# A nanobody against a VapC45 PIN-like protein

The target is a VapC45 PIN-like domain-containing protein from Acetobacteraceae.

Target sequence: MRFVFDENHPPILARVVAPLGELDGHNVTSVRDLGIAGMKDVELFGVLVDDTVRTVLLTTDKAMSRRQHEVAAIRDTGAIVVVGCKGWNQQGDVIERARHLVWWWPMMVQCAGNADRGSFLELPWSSKVAMLKRWRA

Starting nanobody, numbered sequentially along the chain: QVQLQESGGGLVQPGGSLRLSCAASGTTISNKFLGWYRQAPGKERELVASISSNNFIYYAESVEGRFTISRDNVKNTLYLQMNSLKPEDTAMYYCRDVLGDSWGQGTQVTVSS

The two are predicted to dock like this:
Amino acid sequence: MRFVFDENHPPILARVVAPLGELDGHNVTSVRDLGIAGMKDVELFGVLVDDTVRTVLLTTDKAMSRRQHEVAAIRDTGAIVVVGCKGWNQQGDVIERARHLVWWWPMMVQCAGNADRGSFLELPWSSKVAMLKRWRA
Amino acid sequence: QVQLQESGGGLVQPGGSLRLSCAASGTTISNKFLGWYRQAPGKERELVASISSNNFIYYAESVEGRFTISRDNVKNTLYLQMNSLKPEDTAMYYCRDVLGDSWGQGTQVTVSS
Repeated sequence: MRFVFDENHPPILARVVAPLGELDGHNVTSVRDLGIAGMKDVELFGVLVDDTVRTVLLTTDKAMSRRQHEVAAIRDTGAIVVVGCKGWNQQGDVIERARHLVWWWPMMVQCAGNADRGSFLELPWSSKVAMLKRWRA
Repeated sequence: QVQLQESGGGLVQPGGSLRLSCAASGTTISNKFLGWYRQAPGKERELVASISSNNFIYYAESVEGRFTISRDNVKNTLYLQMNSLKPEDTAMYYCRDVLGDSWGQGTQVTVSS
């Protein structure tokens, strides 16, 4: 799979989990490191969707709430979207968020790998790892 | 082993046209996310146009309607047709295998009277 962190996540979060993704043949990067951070989300999802490689975009609830009117268009791209829960960027500092991502990484990869195209999944802020639920969209 | 080589840059008058080429070797381009980036002096490198593995095309707002990206899978070459060129289009232009993180060496485009 290919995982792409959008501008709502610091690029360091992608870089921290990239070596873990590589162990299972996954590519992990960010829109900032790809140099495509200026694209709007519908355009971004359109260029990242690939019929041969499952594409997972990581974003936040705050970002998705600002673009709620675009959810149907984003779904139609066929991307799988993992949405950091409400208040994600305020739950801890970047080190705490990196630790949380490492802790949840195996479950997130499993859920994203089994999700239908156009699925929206919520990544919660919890120490108890469980299957990701559908994001309220 | 992926190698990208740009050509077709040069000096052109405002309103003129250029066609940039990016010849690829060590890989095939048919299923790749490819992009043209540019960097003007003192500025950061910016995405100008891209074509996804599924042929989805993006243009930066500053070039939409004037530039056309395409690829020729037989020649294994990416193109950027640049029409109605303006002085602000002056930059070094680079092709990139965006997800493979491979860059060409760049070709200079200069638009001046």

The binding verdicts rest on how predicted structures score at the interface, so structures and outcomes alike are computed rather than measured.

## The CDR2 and CDR3 loops

The first candidate combines two nanobody mutations, serine 53 to alanine and leucine 99 to tryptophan, and predicted binding is greatly improved. In CDR3, Leu99 touches the target's Arg2 and Leu34, whereas the broad indole also covers Val4 and Thr29. In CDR2, Ala53 rests against target Asp50, which serine only grazes. Nanobody Asn54 gains a hydrogen bond to target Asp51, and framework Tyr37 shifts its bond from the backbone of target Leu34 to that of Gly35. The wider coverage plausibly helps, but neither mutation can be credited alone. Both enter the parent sequence.

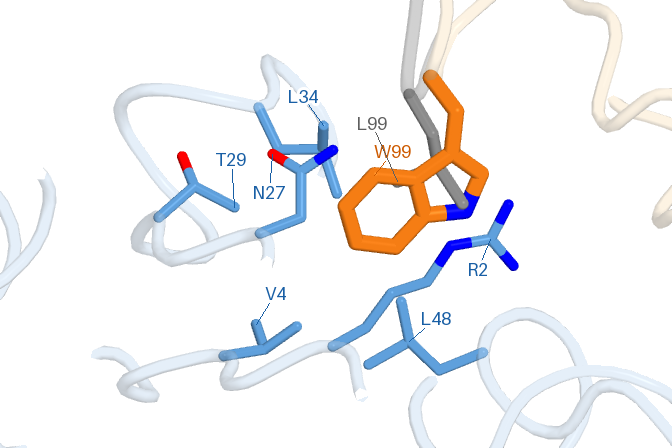
Leucine 99 to tryptophan, with the old side chain in gray, the new one in orange, and target residues including Arg2, Val4, Thr29 and Leu34 in blue. Here and below, any dashes link polar atoms that lie close in one sampled model; the text goes by what most predictions agree on, which may be fewer bonds.

Changing serine 52 to histidine in CDR2 is predicted to be very harmful. Both residues lie against target Val47, and histidine adds a hydrogen bond to its backbone. However, nanobody Asn54 loses its bond to target Asp51, and nanobody Phe56 leaves target Gly46. The ring may displace its neighbors, so serine stays.

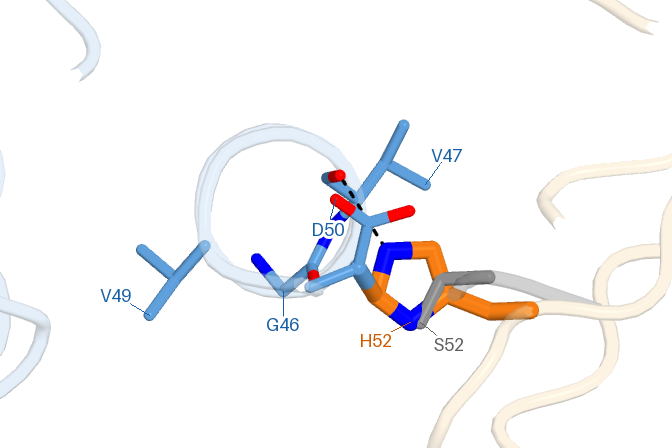
Serine 52 to histidine, beside target Gly46, Val47, Val49 and Asp50.

The calculation strongly disfavors asparagine 54 to tyrosine, also in CDR2. Asparagine hydrogen-bonds to target Asp51, but the tyrosine candidate cannot be placed on the target with confidence. A rigid ring may suit this acidic loop poorly, though there are no reliable contacts to confirm it. The mutation is dropped.

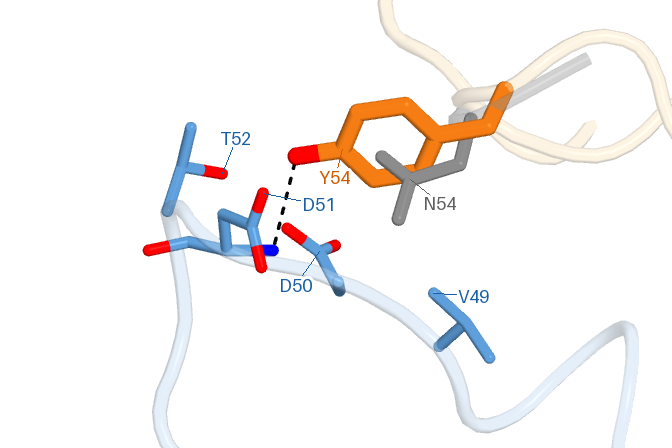
Asparagine 54 to tyrosine, near target Val49, Asp50, Asp51 and Thr52.

Serine 50 to threonine is predicted to boost binding. Either side chain at this CDR2 position makes only glancing contact with the target's Met39 and Val47, so the contacts do not explain the gain. The added methyl group might fill a little space or steady the local backbone. Thr50 joins the parent sequence.

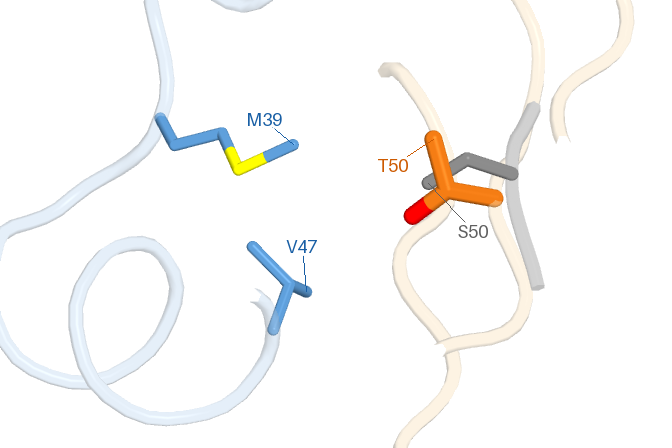
Serine 50 to threonine, with target Met39 and Val47.

In CDR3, valine 98 to isoleucine is predicted to be helpful. Valine touches target Leu34, while isoleucine, one carbon longer, reaches Ile36 as well. Joining these hydrophobic neighbors probably outweighs the loss of a hydrogen bond from nanobody Asn54 to the backbone of target Asp51. Ile98 is carried forward.

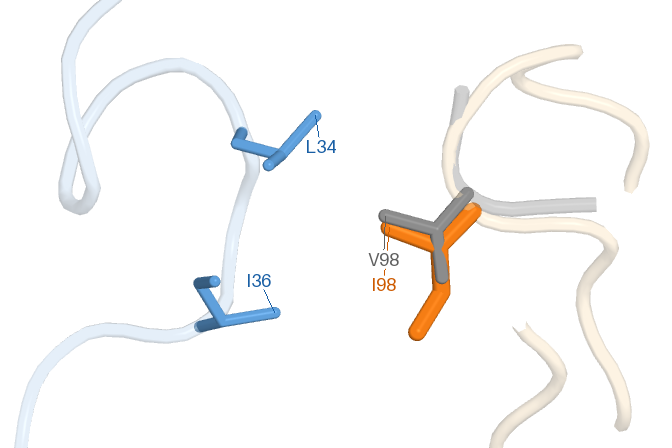
Valine 98 to isoleucine, with target Leu34 and Ile36.

When serine 52 to asparagine is paired with asparagine 54 to aspartate, predicted binding is reduced. Asn52 adds hydrogen bonds to the backbone of target Gly46 and Val47. Asp54 meets target Asp50 and bonds to the backbone of Asp51, but brings a negative charge close to that carboxylate. Nanobody Ile98 and Trp99 also lose target Leu34 and Thr29, respectively. Repulsion and looser packing could both contribute, and neither mutation is kept.

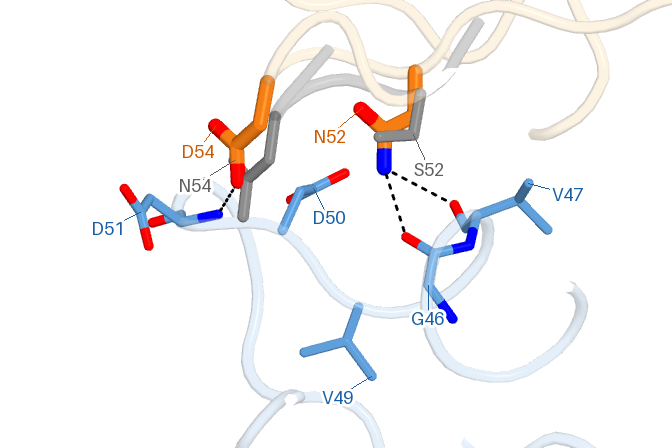
Serine 52 to asparagine and asparagine 54 to aspartate, with target Gly46, Val47, Asp50 and Asp51.

## Around the target's Met39, Glu43 and Asp51

Tyrosine 58 to leucine, in CDR2, is predicted to diminish binding sharply. Tyrosine lies against target Met39 and Glu43, and leucine retains both while adding Val47. Elsewhere, though, nanobody Phe33 and Ile98 both lose target Ile36. The flat ring may seat the nanobody in a way that a branched side chain cannot, and Tyr58 remains.

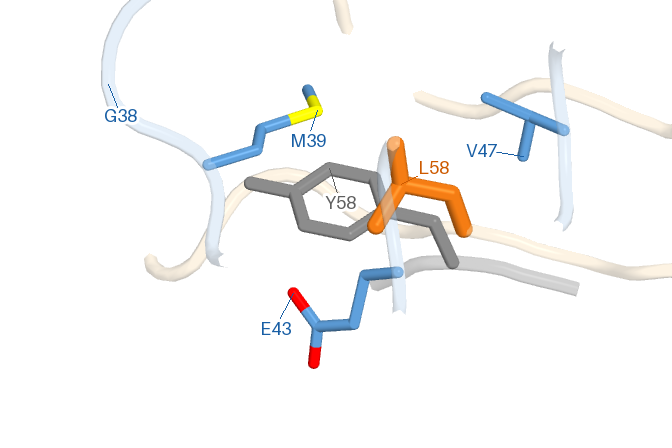
Tyrosine 58 to leucine, with target Met39, Glu43 and Val47.

A candidate carrying asparagine 54 to arginine and tryptophan 99 to phenylalanine is disfavored by the calculation. Arg54 forms a salt bridge with target Asp51 and bonds to the backbone of Thr77, but also approaches the target's positive Arg117. Phe99 keeps target Arg2 and Leu34 and gains Leu48, while giving up Val4, Asn27 and Thr29. Either the like charges or the smaller ring could offset the salt bridge. The pair is set aside.

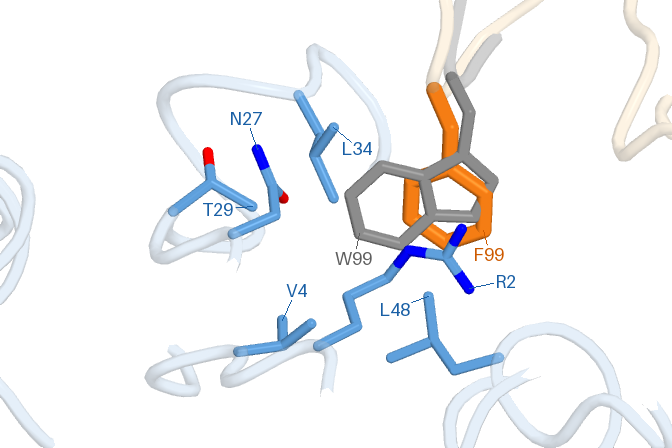
Tryptophan 99 to phenylalanine, with target Arg2, Val4, Asn27, Thr29, Leu34 and Leu48.

With asparagine 54 to glutamine, predicted binding is essentially unchanged. The longer amide trades the hydrogen bond to target Asp51 for packing against Asp50 and Asp51. That bond therefore seems replaceable, at least by another neutral, flexible side chain. The parent sequence keeps Asn54.

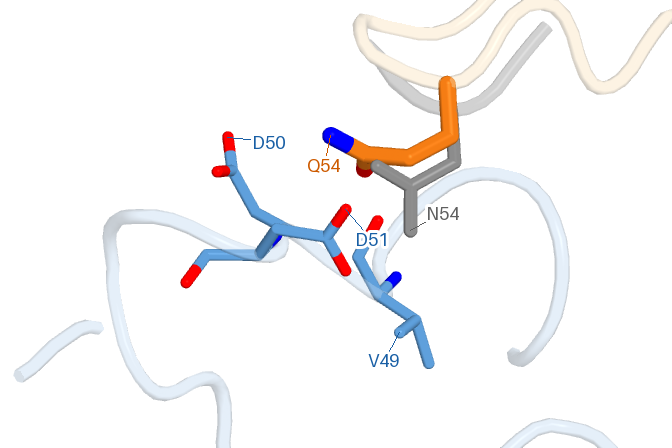
Asparagine 54 to glutamine, with target Val49, Asp50 and Asp51.

Predicted binding is greatly reduced by tyrosine 58 to aspartate. Aspartate still touches target Met39 and Glu43, but places a carboxylate near the negative glutamate. Repulsion probably adds to the cost, although the result with uncharged leucine suggests that losing the ring matters in itself. The mutation is discarded.

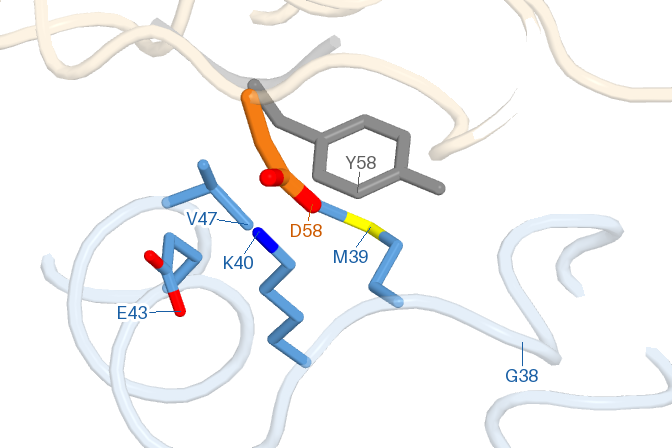
Tyrosine 58 to aspartate, with target Met39, Lys40, Glu43 and Val47.

Combining serine 52 to proline with tyrosine 58 to aspartate is likewise predicted to be very harmful. Pro52 keeps target Val47, and Asp58 keeps Met39 and Glu43. Nanobody Asn54 switches its bond from target Asp51 to the Gly46 backbone, while nanobody Phe56 loses target Glu43. Since Asp58 alone is strongly disfavored, proline's own effect is unclear. Neither is adopted.

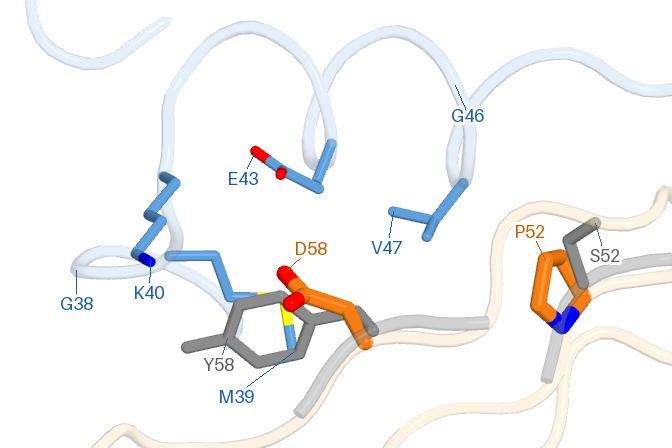
Serine 52 to proline and tyrosine 58 to aspartate, with target Met39, Glu43, Gly46 and Val47.

## The hydrophobic patch at the target's Leu34, Ile36 and Val47

Phenylalanine 33 to tyrosine in CDR1, together with tyrosine 58 to tryptophan, is strongly disfavored by the calculation. Tyr33 preserves the contacts with target Ile36 and Val47. Trp58 retains target Met39 and Glu43 and adds a hydrogen bond to the latter, though nanobody Phe56 loses that glutamate. A hydroxyl in a nonpolar patch or a crowding indole could be responsible, but the contacts do not settle which. The parent sequence stands.

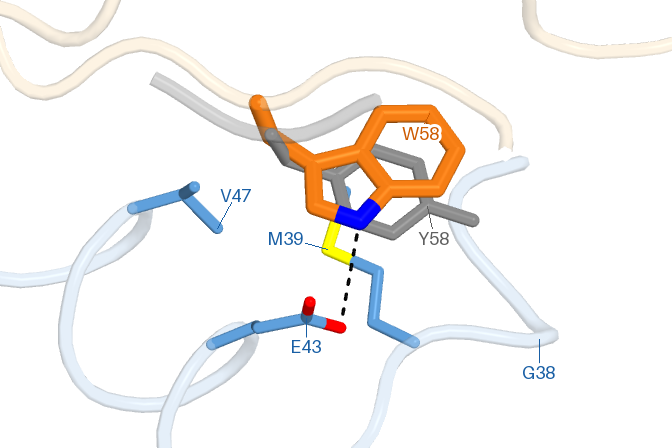
Tyrosine 58 to tryptophan, with target Gly38, Met39, Glu43 and Val47.

On its own, phenylalanine 33 to isoleucine is predicted to diminish binding greatly. The phenyl ring spans target Ile36 and Val47, whereas isoleucine merely brushes Arg2, Val47 and Leu48. Hydrophobicity without the ring's reach and shape appears insufficient, and Phe33 is retained.

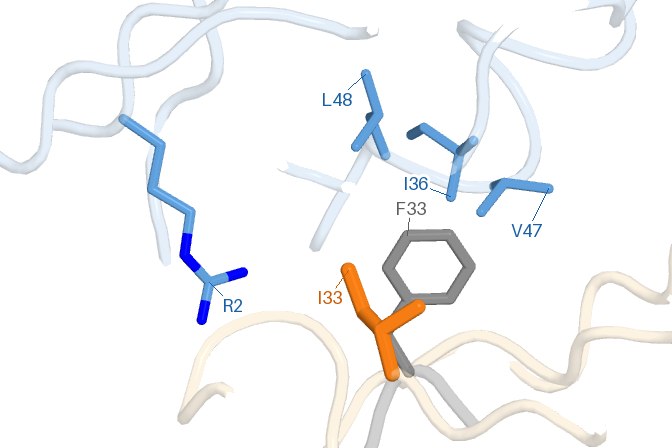
Phenylalanine 33 to isoleucine, with target Arg2, Ile36, Val47 and Leu48.

The pairing of asparagine 54 to glutamate with tryptophan 99 to tyrosine is predicted to be harmful. Glu54 bonds to the backbone of target Asp51, yet its charge sits close to both Asp50 and Asp51. Tyr99 holds target Arg2 and Leu34 but, like phenylalanine, misses Val4, Asn27 and Thr29. Either mutation could account for the decline, and both are left out.

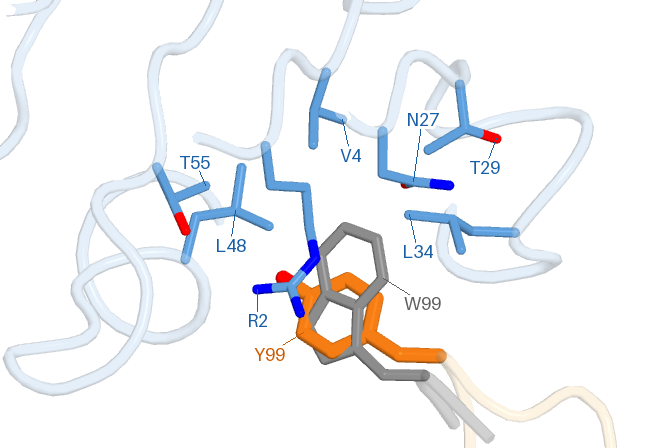
Tryptophan 99 to tyrosine, with target Arg2, Val4, Asn27, Thr29 and Leu34.

For phenylalanine 33 to alanine, predicted binding is sharply reduced. The methyl group loses target Ile36 and scarcely reaches Val47. In CDR3, Arg96 loses its hydrogen bond to the backbone of target Leu34, and Ile98 loses its packing on that residue. Removing the ring seems to unsettle the surrounding interface, so it stays.

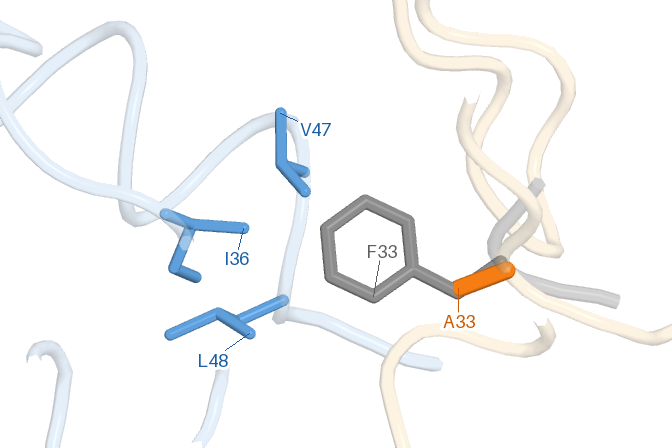
Phenylalanine 33 to alanine, with target Ile36, Val47 and Leu48.

The calculation disfavors isoleucine 98 to leucine. The isomer keeps target Leu34 but, like valine, misses Ile36. Nanobody Phe33 also loses target Ile36, and nanobody Asn54 its bond to target Asp51. With size unchanged, the position of the branch probably matters, and the parent sequence keeps isoleucine.

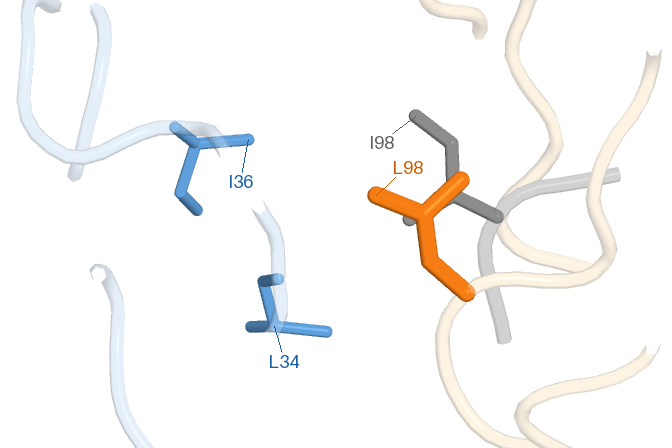
Isoleucine 98 to leucine, with target Leu34 and Ile36.

Phenylalanine 33 to tryptophan is predicted to be very harmful. The indole adds target Leu34 and Leu48 to Ile36 and Val47, but nanobody Ile98 loses both of its partners, target Leu34 and Ile36. The larger ring apparently gains contacts at its neighbor's expense and is not kept.

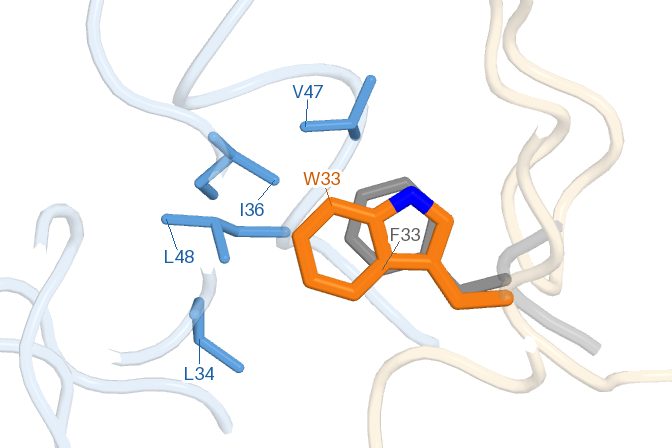
Phenylalanine 33 to tryptophan, with target Leu34, Ile36, Val47 and Leu48.

## The interface as a whole

The best design overall carries serine 50 to threonine, serine 53 to alanine, valine 98 to isoleucine and leucine 99 to tryptophan. Its interface is modelled with confidence, and its predicted binding is greatly improved over the starting nanobody.

Final sequence: QVQLQESGGGLVQPGGSLRLSCAASGTTISNKFLGWYRQAPGKERELVATISANNFIYYAESVEGRFTISRDNVKNTLYLQMNSLKPEDTAMYYCRDIWGDSWGQGTQVTVSS

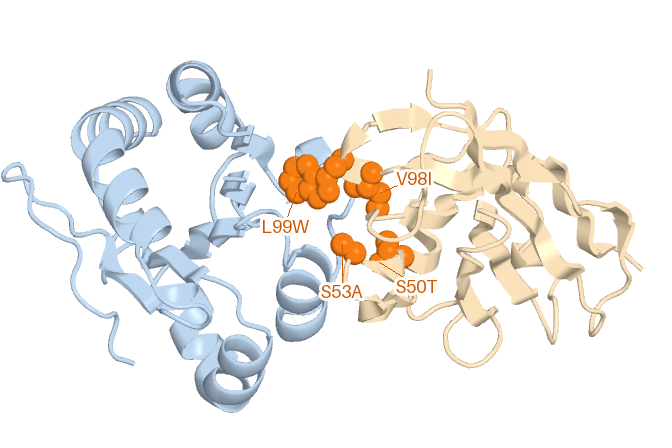
The final complex, with the target in pale blue, the nanobody in pale orange, and side chains that differ from the start as orange spheres.

The predictions favor a closely fitted hydrophobic cover over the target's Leu34, Ile36 and Val47. Nanobody position 33 calls for phenylalanine and position 98 for isoleucine, each preferred to the alternatives tried. Tryptophan at 99 extends this cover to target Arg2, Val4, Asn27 and Thr29, although its contribution is never isolated. Around them, nanobody Leu47 meets target Ile36, while nanobody Tyr37 and Arg96 bond to the target backbone at Gly35 and Leu34.

In CDR2, the calculation favors tyrosine at 58 against target Met39 and Glu43, with the unvaried Phe56 alongside. It prefers threonine to serine at 50, a small serine at 52, and a neutral amide at 54 facing target Asp50 and Asp51, with alanine accommodated at 53. The predictions argue against bulky rings at 52 or 54, removing the rings at 33 or 58, and probably negative charge beside the target's acidic residues. Above all, they discourage winning an extra contact or hydrogen bond by dislodging those of a neighbor.